# Substitutions in a minibinder against a Myxococcus JAB domain-containing protein

The target is a JAB domain-containing protein from Myxococcus.

Target sequence: MTTWPDSRWPESVREEILQHLEGSYPREGCGVILRGPEDGAWRVCPLRNASPWPTRAYAFAPEEWLALCLQAESRGEQVATVFHSHVDAPPTFSAEDRAQAAPSGHPLLPGVSYLIASVHRGRVVWVSEYEWMGGDFQTRRV

Starting binder sequence: FFFFFVIIILIILLLLLEAKKSGNPEEVFQSLLESVDDGDDDDETRRLRRLLGYVYQFFYWYERNEKEREEEEKKKQ

All structures and binding effects described here are computed, not measured.

## 1. R49I and W61F

The first mutant carries R49I and W61F, and the predicted verdict is destabilizing for binding. In the binder's third helix, Arg49 rests against target Pro110, which the shorter isoleucine only grazes. Phe61 keeps the tryptophan's contacts with target Ala59, Phe60 and Pro62, and binder Arg64 gains a hydrogen bond to target Gln100. Lost reach at position 49 may be the cost, but the pairing leaves that open. The starting design stays.

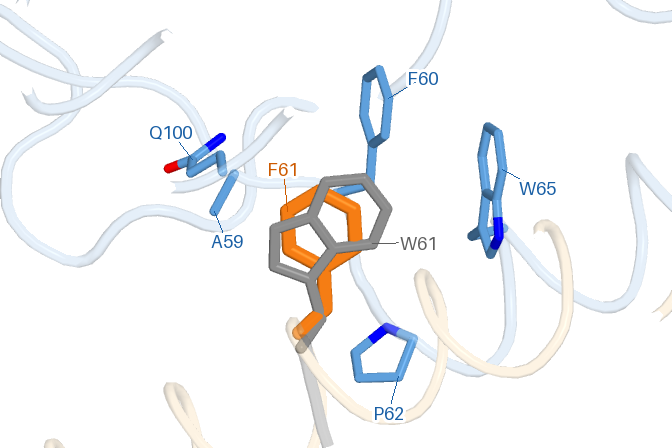
W61F near target Ala59, Phe60 and Pro62, with the old side chain gray, the new one orange and target residues blue. These views use one predicted model apiece and draw its polar contacts as dashes; some don't hold up in repeat predictions, and the text doesn't count them.

## 2. R50D and N65D

Following R50D and N65D, the binder is predicted to bind far more weakly. Binder Arg50 normally forms a salt bridge with target Glu73 and lies against Gln78, while binder Asn65 touches target Pro62. The mutant has no reliable pose, so its contacts are unknown. Both substitutions add negative charge near an acidic target helix, which makes repulsion a plausible contributor. Neither is kept.

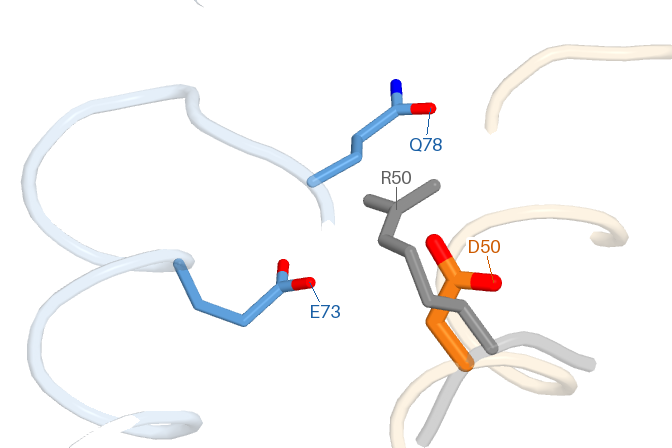
R50D overlaid on the earlier design's pose, with target Glu73 and Gln78.

## 3. R50V and F58H

As a result of R50V and F58H, predicted affinity falls sharply. Valine cannot form Arg50's salt bridge to target Glu73, and histidine is smaller and more polar than binder Phe58, which covers target Pro62 and Leu66. Either change could be responsible, and no dependable bound structure emerges to separate them. The starting design remains in place.

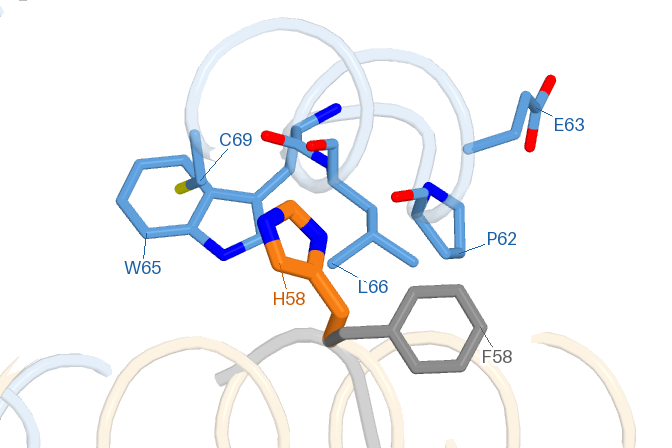
F58H placed on the earlier design's pose, near target Pro62, Trp65 and Leu66.

## 4. R50K and Y54F

For R50K with Y54F, the computed change in binding is a large decrease, again with an uncertain pose. Binder Tyr54 sits against target Cys69, Glu73, Val79 and Leu109 and hydrogen-bonds to the Val79 backbone. Phenylalanine lacks the hydroxyl for that bond, while lysine keeps Arg50's charge but loses its flat, branched tip. These conservative substitutions may therefore remove precisely placed polar groups. Both are dropped.

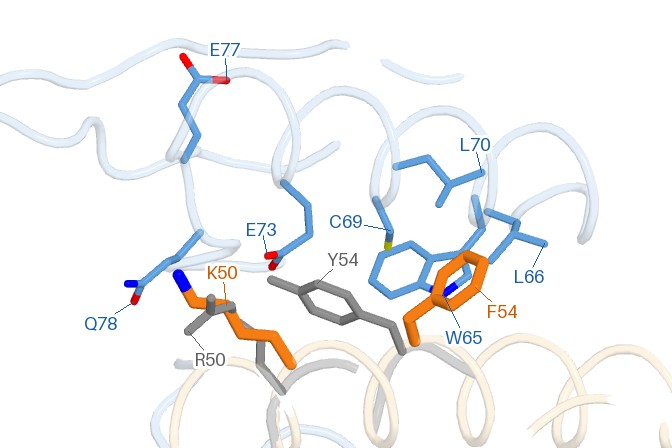
Y54F and R50K overlaid on the earlier design's pose, with target Cys69, Glu73 and Gln78.

## 5. I9L and F58L

The computation for I9L and F58L gives weaker binding. In the binder's first helix, Leu9 meets target Leu70 just as isoleucine does. Leu58 keeps target Pro62 and picks up Trp65, but loses Leu66, suggesting that it covers this nonpolar patch less fully than an aromatic ring. The starting design is still the best design so far.

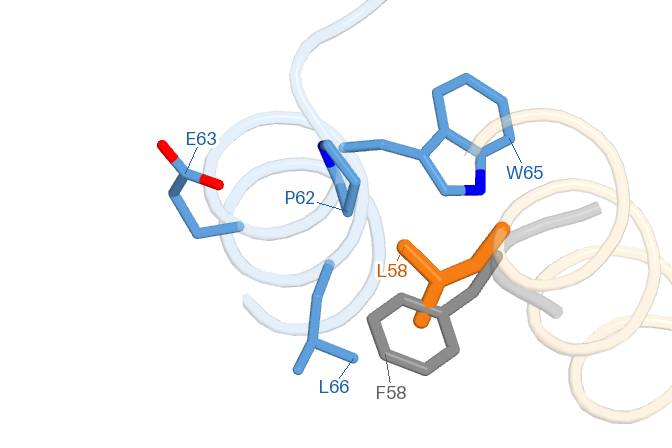
F58L beside target Pro62, Trp65 and Leu66.

## 6. R49Y and W61Y

Relative to the best design so far, R49Y and W61Y greatly weaken the predicted association. Tyrosines replace the binder's flexible arginine beside target Pro110 and its tryptophan over target Ala59, Phe60 and Pro62. The mutant cannot be placed with confidence, so contacts offer no explanation. As in mutant 1, the two positions change together, and neither substitution is retained.

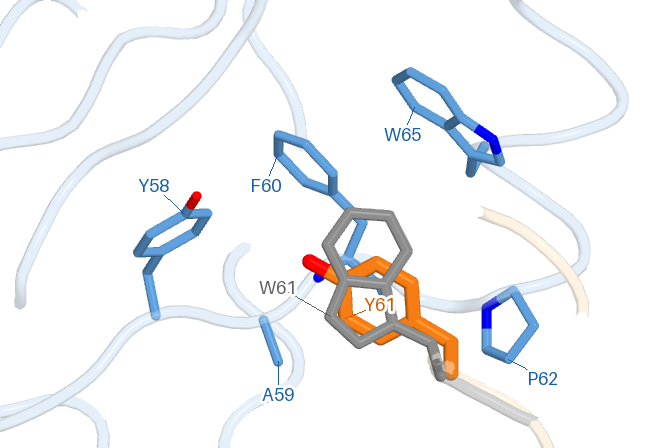
W61Y placed on the earlier design's pose, near target Ala59, Phe60 and Pro62.

## 7. F5L and I9V

This mutant combines F5L and I9V, and the predicted verdict is stabilizing for binding. Binder Leu5 keeps target Glu73 and adds Ser74, while Val9 reaches target Leu66 as well as Leu70. Elsewhere, binder Phe1 meets target Ser74, binder Gln30 hydrogen-bonds to target Ser104, and binder Tyr54 settles against target Trp65, although binder Trp61 leaves target Pro62. Smaller nonpolar side chains may let the first helix seat more comfortably. Both substitutions enter the best design so far.

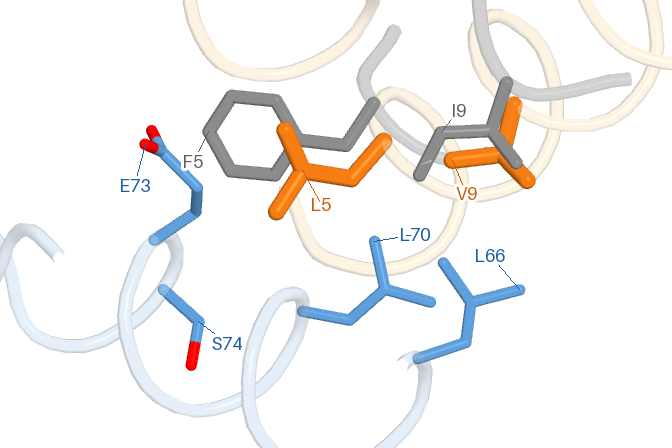
F5L and I9V facing target Leu66, Leu70, Glu73 and Ser74.

## 8. R50K and Q57F

Following R50K and Q57F, modelled binding is much weaker, with no trustworthy pose. Binder Gln57 lies against target Trp65 and Leu108, where a rigid ring might not fit despite the nonpolar surroundings. Lysine also replaces the arginine that pairs with target Glu73. Every mutant lacking Arg50 fares badly, which suggests it matters, though each carries a second substitution. Mutant 7 stands.

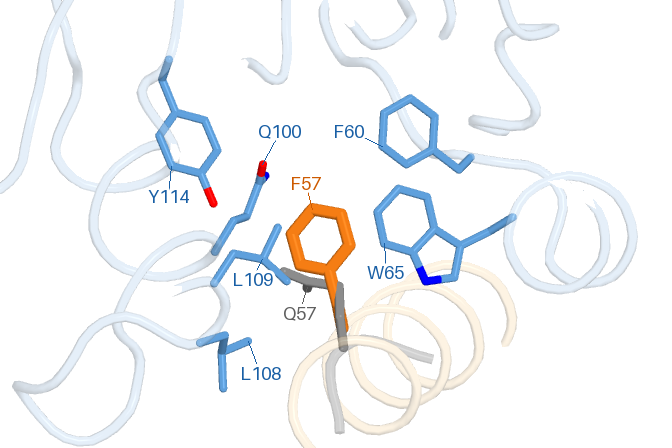
Q57F among target Phe60, Trp65, Leu108 and Leu109.

## 9. L5K and V9I

As a result of L5K and V9I, expected affinity decreases. Binder Lys5 hydrogen-bonds to the backbone of target Glu73 but loses Ser74, and restoring Ile9 gives up target Leu66. The contacts gained by binder Phe1, Gln30 and Tyr54 in mutant 7 also disappear. New contacts from binder Phe2 and Trp61 apparently do not compensate, so Leu5 and Val9 stay.

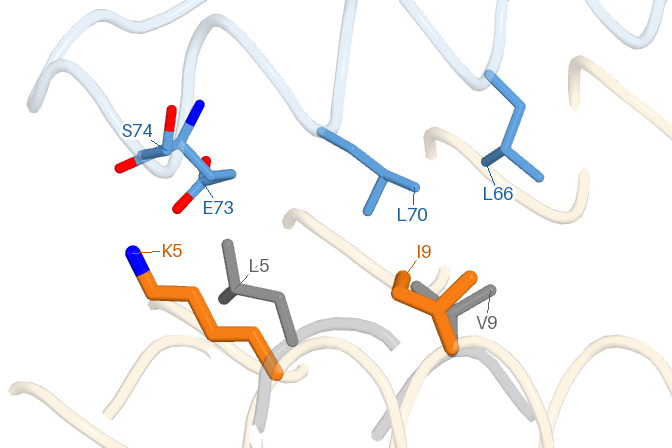
L5K and V9I beside target Leu66, Leu70, Glu73 and Ser74.

## 10. F58Q

For F58Q alone, the predicted change in binding is a decrease. Binder Phe58 here spans target Pro62, Glu63 and Leu66, and glutamine keeps all but Glu63. Binding suffers even though binder Arg49 gains hydrogen bonds to the backbone of target Pro107 and Leu108. This single substitution isolates the value of Phe58, probably its broad nonpolar face, and the phenylalanine is retained.

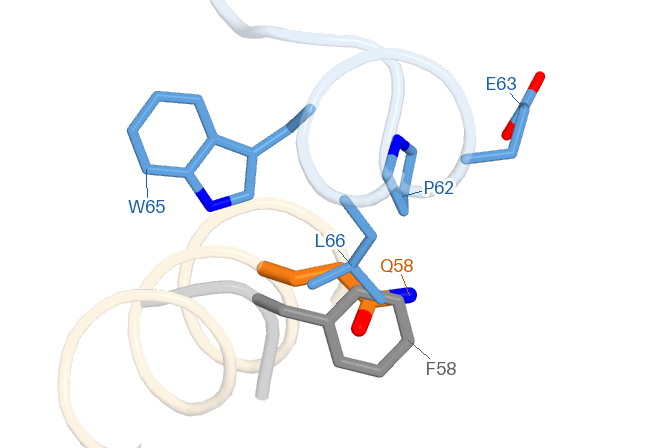
F58Q near target Pro62, Glu63, Trp65 and Leu66.

## 11. E68Y

The computation for E68Y gives essentially unaltered binding. Binder Glu68, farther along the third helix, only brushes target Pro52, whereas tyrosine lies against both Pro52 and Trp53. The added contact brings no clear benefit, perhaps because it is at the exposed rim of the interface. Mutant 7 remains the best design so far.

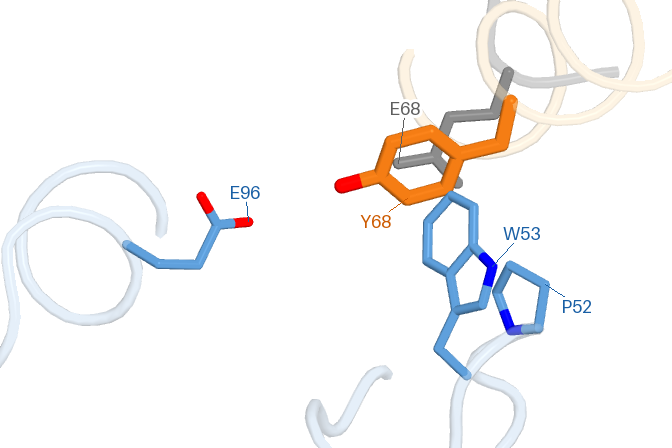
E68Y beside target Pro52 and Trp53.

## 12. W61M

Relative to the best design so far, W61M strengthens the predicted association. Binder Trp61 contacts target Phe60 and Trp65 and hydrogen-bonds to Gln100. Methionine gives up that bond but keeps both aromatic partners and recovers target Pro62. Hydrogen bonds from binder Gln30 to target Ser104 and from binder Tyr60 to the target's Ala99 backbone also go. A flexible nonpolar chain seems to fit well enough to outweigh these losses, and Met61 is carried forward.

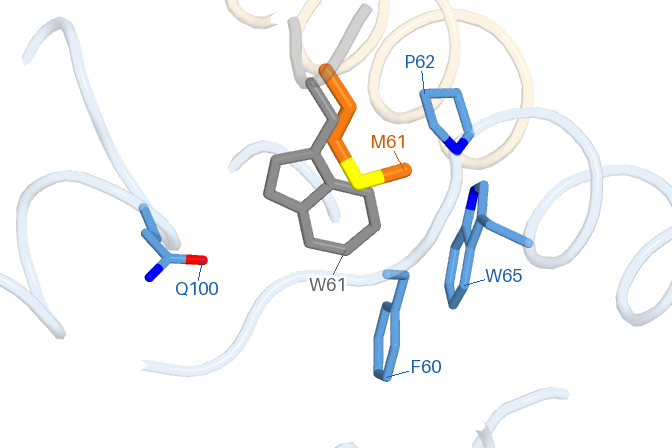
W61M among target Phe60, Pro62, Trp65 and Gln100.

## 13. R64K and N65R

With R64K and N65R, the computed verdict is stabilizing for binding. In the preceding design, binder Arg64 only skims target Ala59 and Gln100, and binder Asn65 hardly reaches target Pro62. Lys64 now forms a salt bridge with target Glu96, while Arg65 lies along Pro62 and pairs with Glu63. Better placed positive charges probably explain the gain, though their shares are unknown. Both join the best design so far.

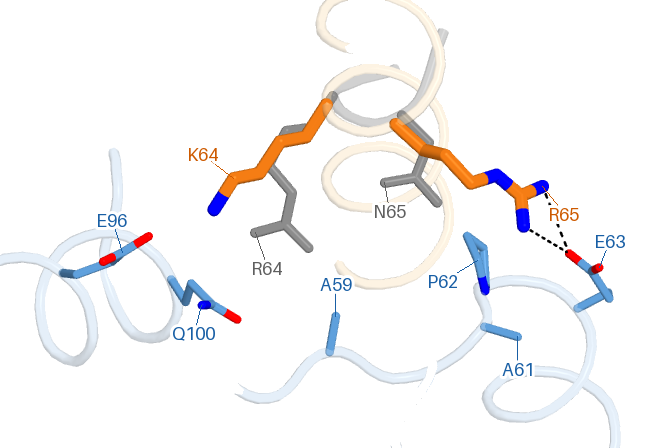
N65R and R64K with target Pro62, Glu63 and Glu96.

## 14. F29L and F58L

Following F29L and F58L, the binder is expected to bind far more weakly. Phe29, in the binder's second helix, rests on target Leu108, but leucine finds no lasting partner. Leu58 keeps target Pro62 and Leu66 while trading Glu63 for Trp65. Binder Gln57 also loses target Leu108, and binder Tyr54 loses target Glu73. Removing both rings appears to loosen separate parts of the interface, and mutant 13 stands.

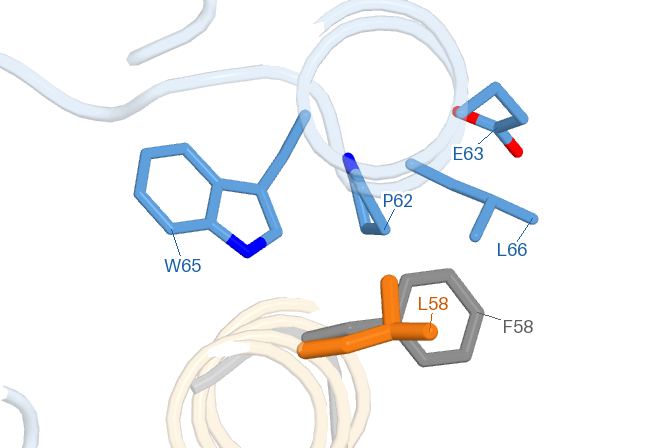
F58L against target Pro62, Glu63, Trp65 and Leu66.

## 15. F29I and R49F

As a result of F29I and R49F, predicted affinity drops steeply. Neither new side chain holds a stable contact, so binder position 29 loses target Leu108 and position 49 loses Pro110. Binder Glu26 and Gln30 also leave target Ser104 and His106. The binder seems to lose its hold along this target loop, where nonpolar character alone is apparently insufficient. Both substitutions are set aside.

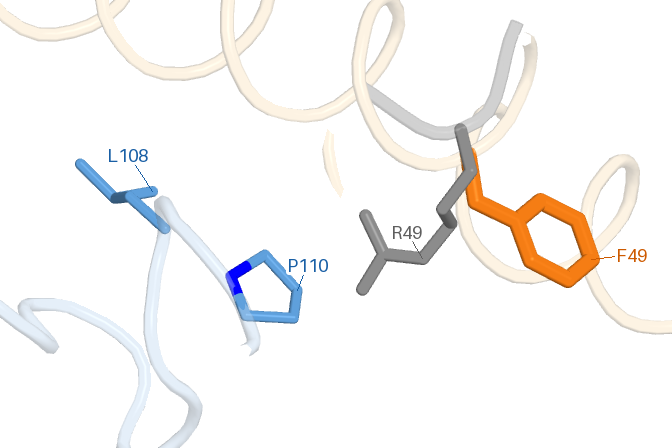
R49F near target Leu108 and Pro110.

## 16. Y54E and V55I

For Y54E with V55I, the modelled change in binding is a large decrease. Binder Glu54 keeps the main-chain hydrogen bond to target Trp65 and touches Cys69, but loses Glu73, Leu109 and Val79, including the bond to the Val79 backbone. Ile55 loses valine's marginal contact with target Leu66. Together with mutant 4, this suggests that position 54 needs both ring and hydroxyl, although neither mutant isolates it. Tyr54 and Val55 stay.

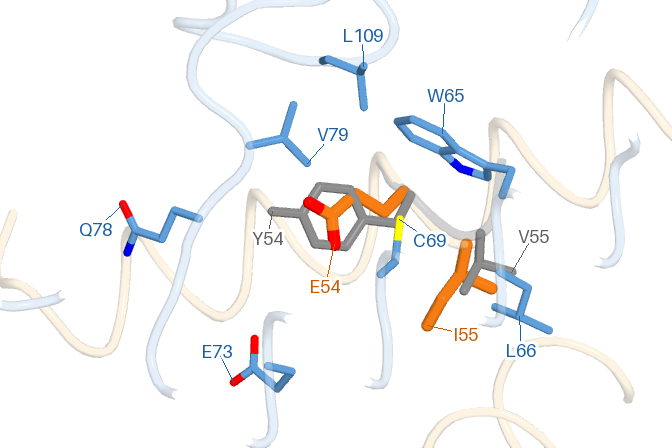
Y54E and V55I among target Trp65, Cys69, Glu73, Val79 and Leu109.

## 17. G53R and K64L

The computation for G53R and K64L gives about the same binding. Binder Gly53 scarcely meets the target, whereas arginine hydrogen-bonds to the target's Leu108 backbone and rests on Pro110. However, binder Arg49 loses Pro110, binder Glu26 and Gln30 lose their loop contacts, and Leu64 gives up the salt bridge to target Glu96. Gains and losses may cancel, and the best design so far is unchanged.

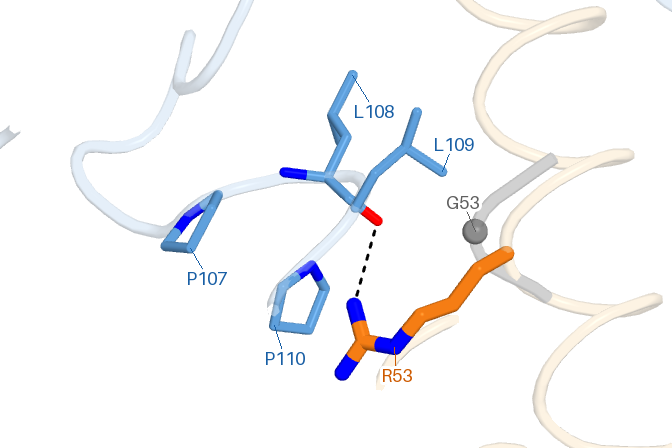
G53R beside target Pro107, Leu108, Leu109 and Pro110.

## 18. Y60W and R65L

Relative to the best design so far, Y60W and R65L weaken the predicted association. Binder Trp60 contacts target Ala99 and Gln100 in place of the tyrosine's partner, Pro103. Leu65 still touches target Pro62 but cannot pair with Glu63. A role for that salt bridge would agree with mutant 13, though the shift at position 60 may also count. Neither substitution is kept.

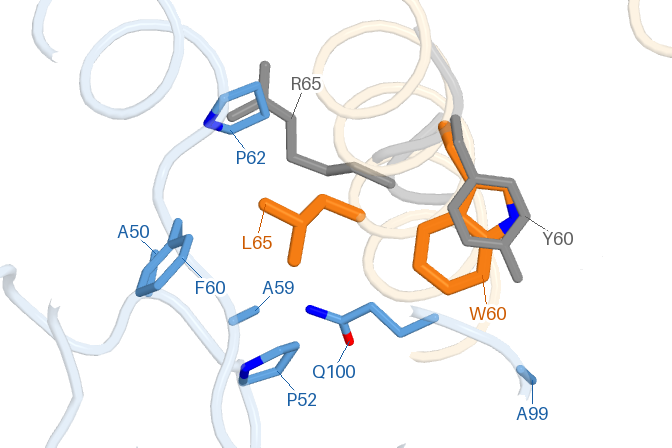
Y60W and R65L with target Pro62, Ala99 and Gln100.

## 19. V9W and L51Q

This mutant carries V9W and L51Q, and the predicted verdict is destabilizing for binding. Both original binder residues touch the target only lightly here. Trp9 spreads over target Leu66, Cys69 and Leu70, and Gln51 hydrogen-bonds to target Glu73. Yet binder Leu5 loses target Ser74 and binder Gln57 loses target Leu108, so the added bulk may displace the binder. Both substitutions are dropped.

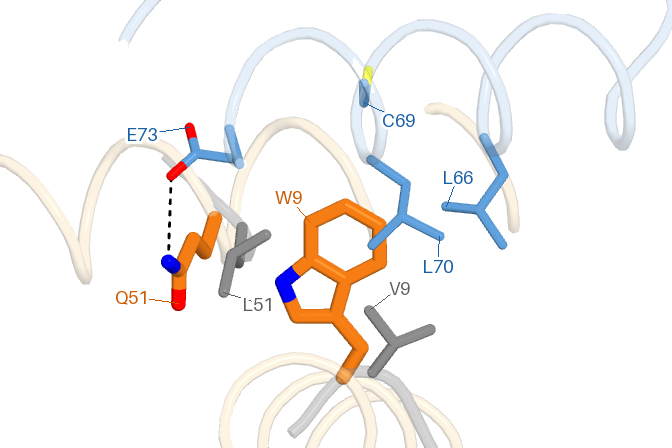
V9W and L51Q facing target Leu66, Cys69, Leu70 and Glu73.

## The final design and what the target favors

Mutant 13 is the best design overall, carrying F5L, I9V, W61M, R64K and N65R. It is predicted to bind far better than the starting design, with a confidently modelled interface.

Final binder sequence: FFFFLVIIVLIILLLLLEAKKSGNPEEVFQSLLESVDDGDDDDETRRLRRLLGYVYQFFYMYEKREKEREEEEKKKQ

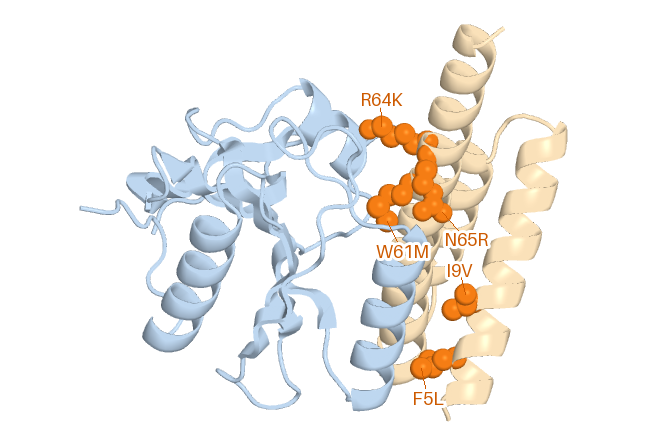
The final complex, with the target pale blue, the binder pale orange and side chains that differ from the start as orange spheres.

The predictions favor a binder whose third helix carries the interface. They support tyrosine at position 54, reaching target Cys69 and the Val79 backbone, and arginine at 50, paired with target Glu73. Single substitutions give the clearest evidence: phenylalanine is preferred to glutamine at 58, over target Pro62 and Leu66, and methionine to tryptophan at 61, against target Phe60, Pro62 and Trp65.

Around that core, the predictions favor modest nonpolar side chains at binder positions 5 and 9, and positive charges at 64 and 65 facing target Glu96 and Glu63, although Lys64 can be traded away alongside G53R. Binder Phe29 and Arg49 appear to secure target Leu108 and Pro110. These preferences all come from paired substitutions and are less certain.

The computed results argue against acidic residues facing the target's acidic helix, extra bulk at binder position 9, and removing the rings at 29, 54 or 58. Added contacts at the rim, or new hydrogen bonds that come with lost packing, bring no predicted gain here.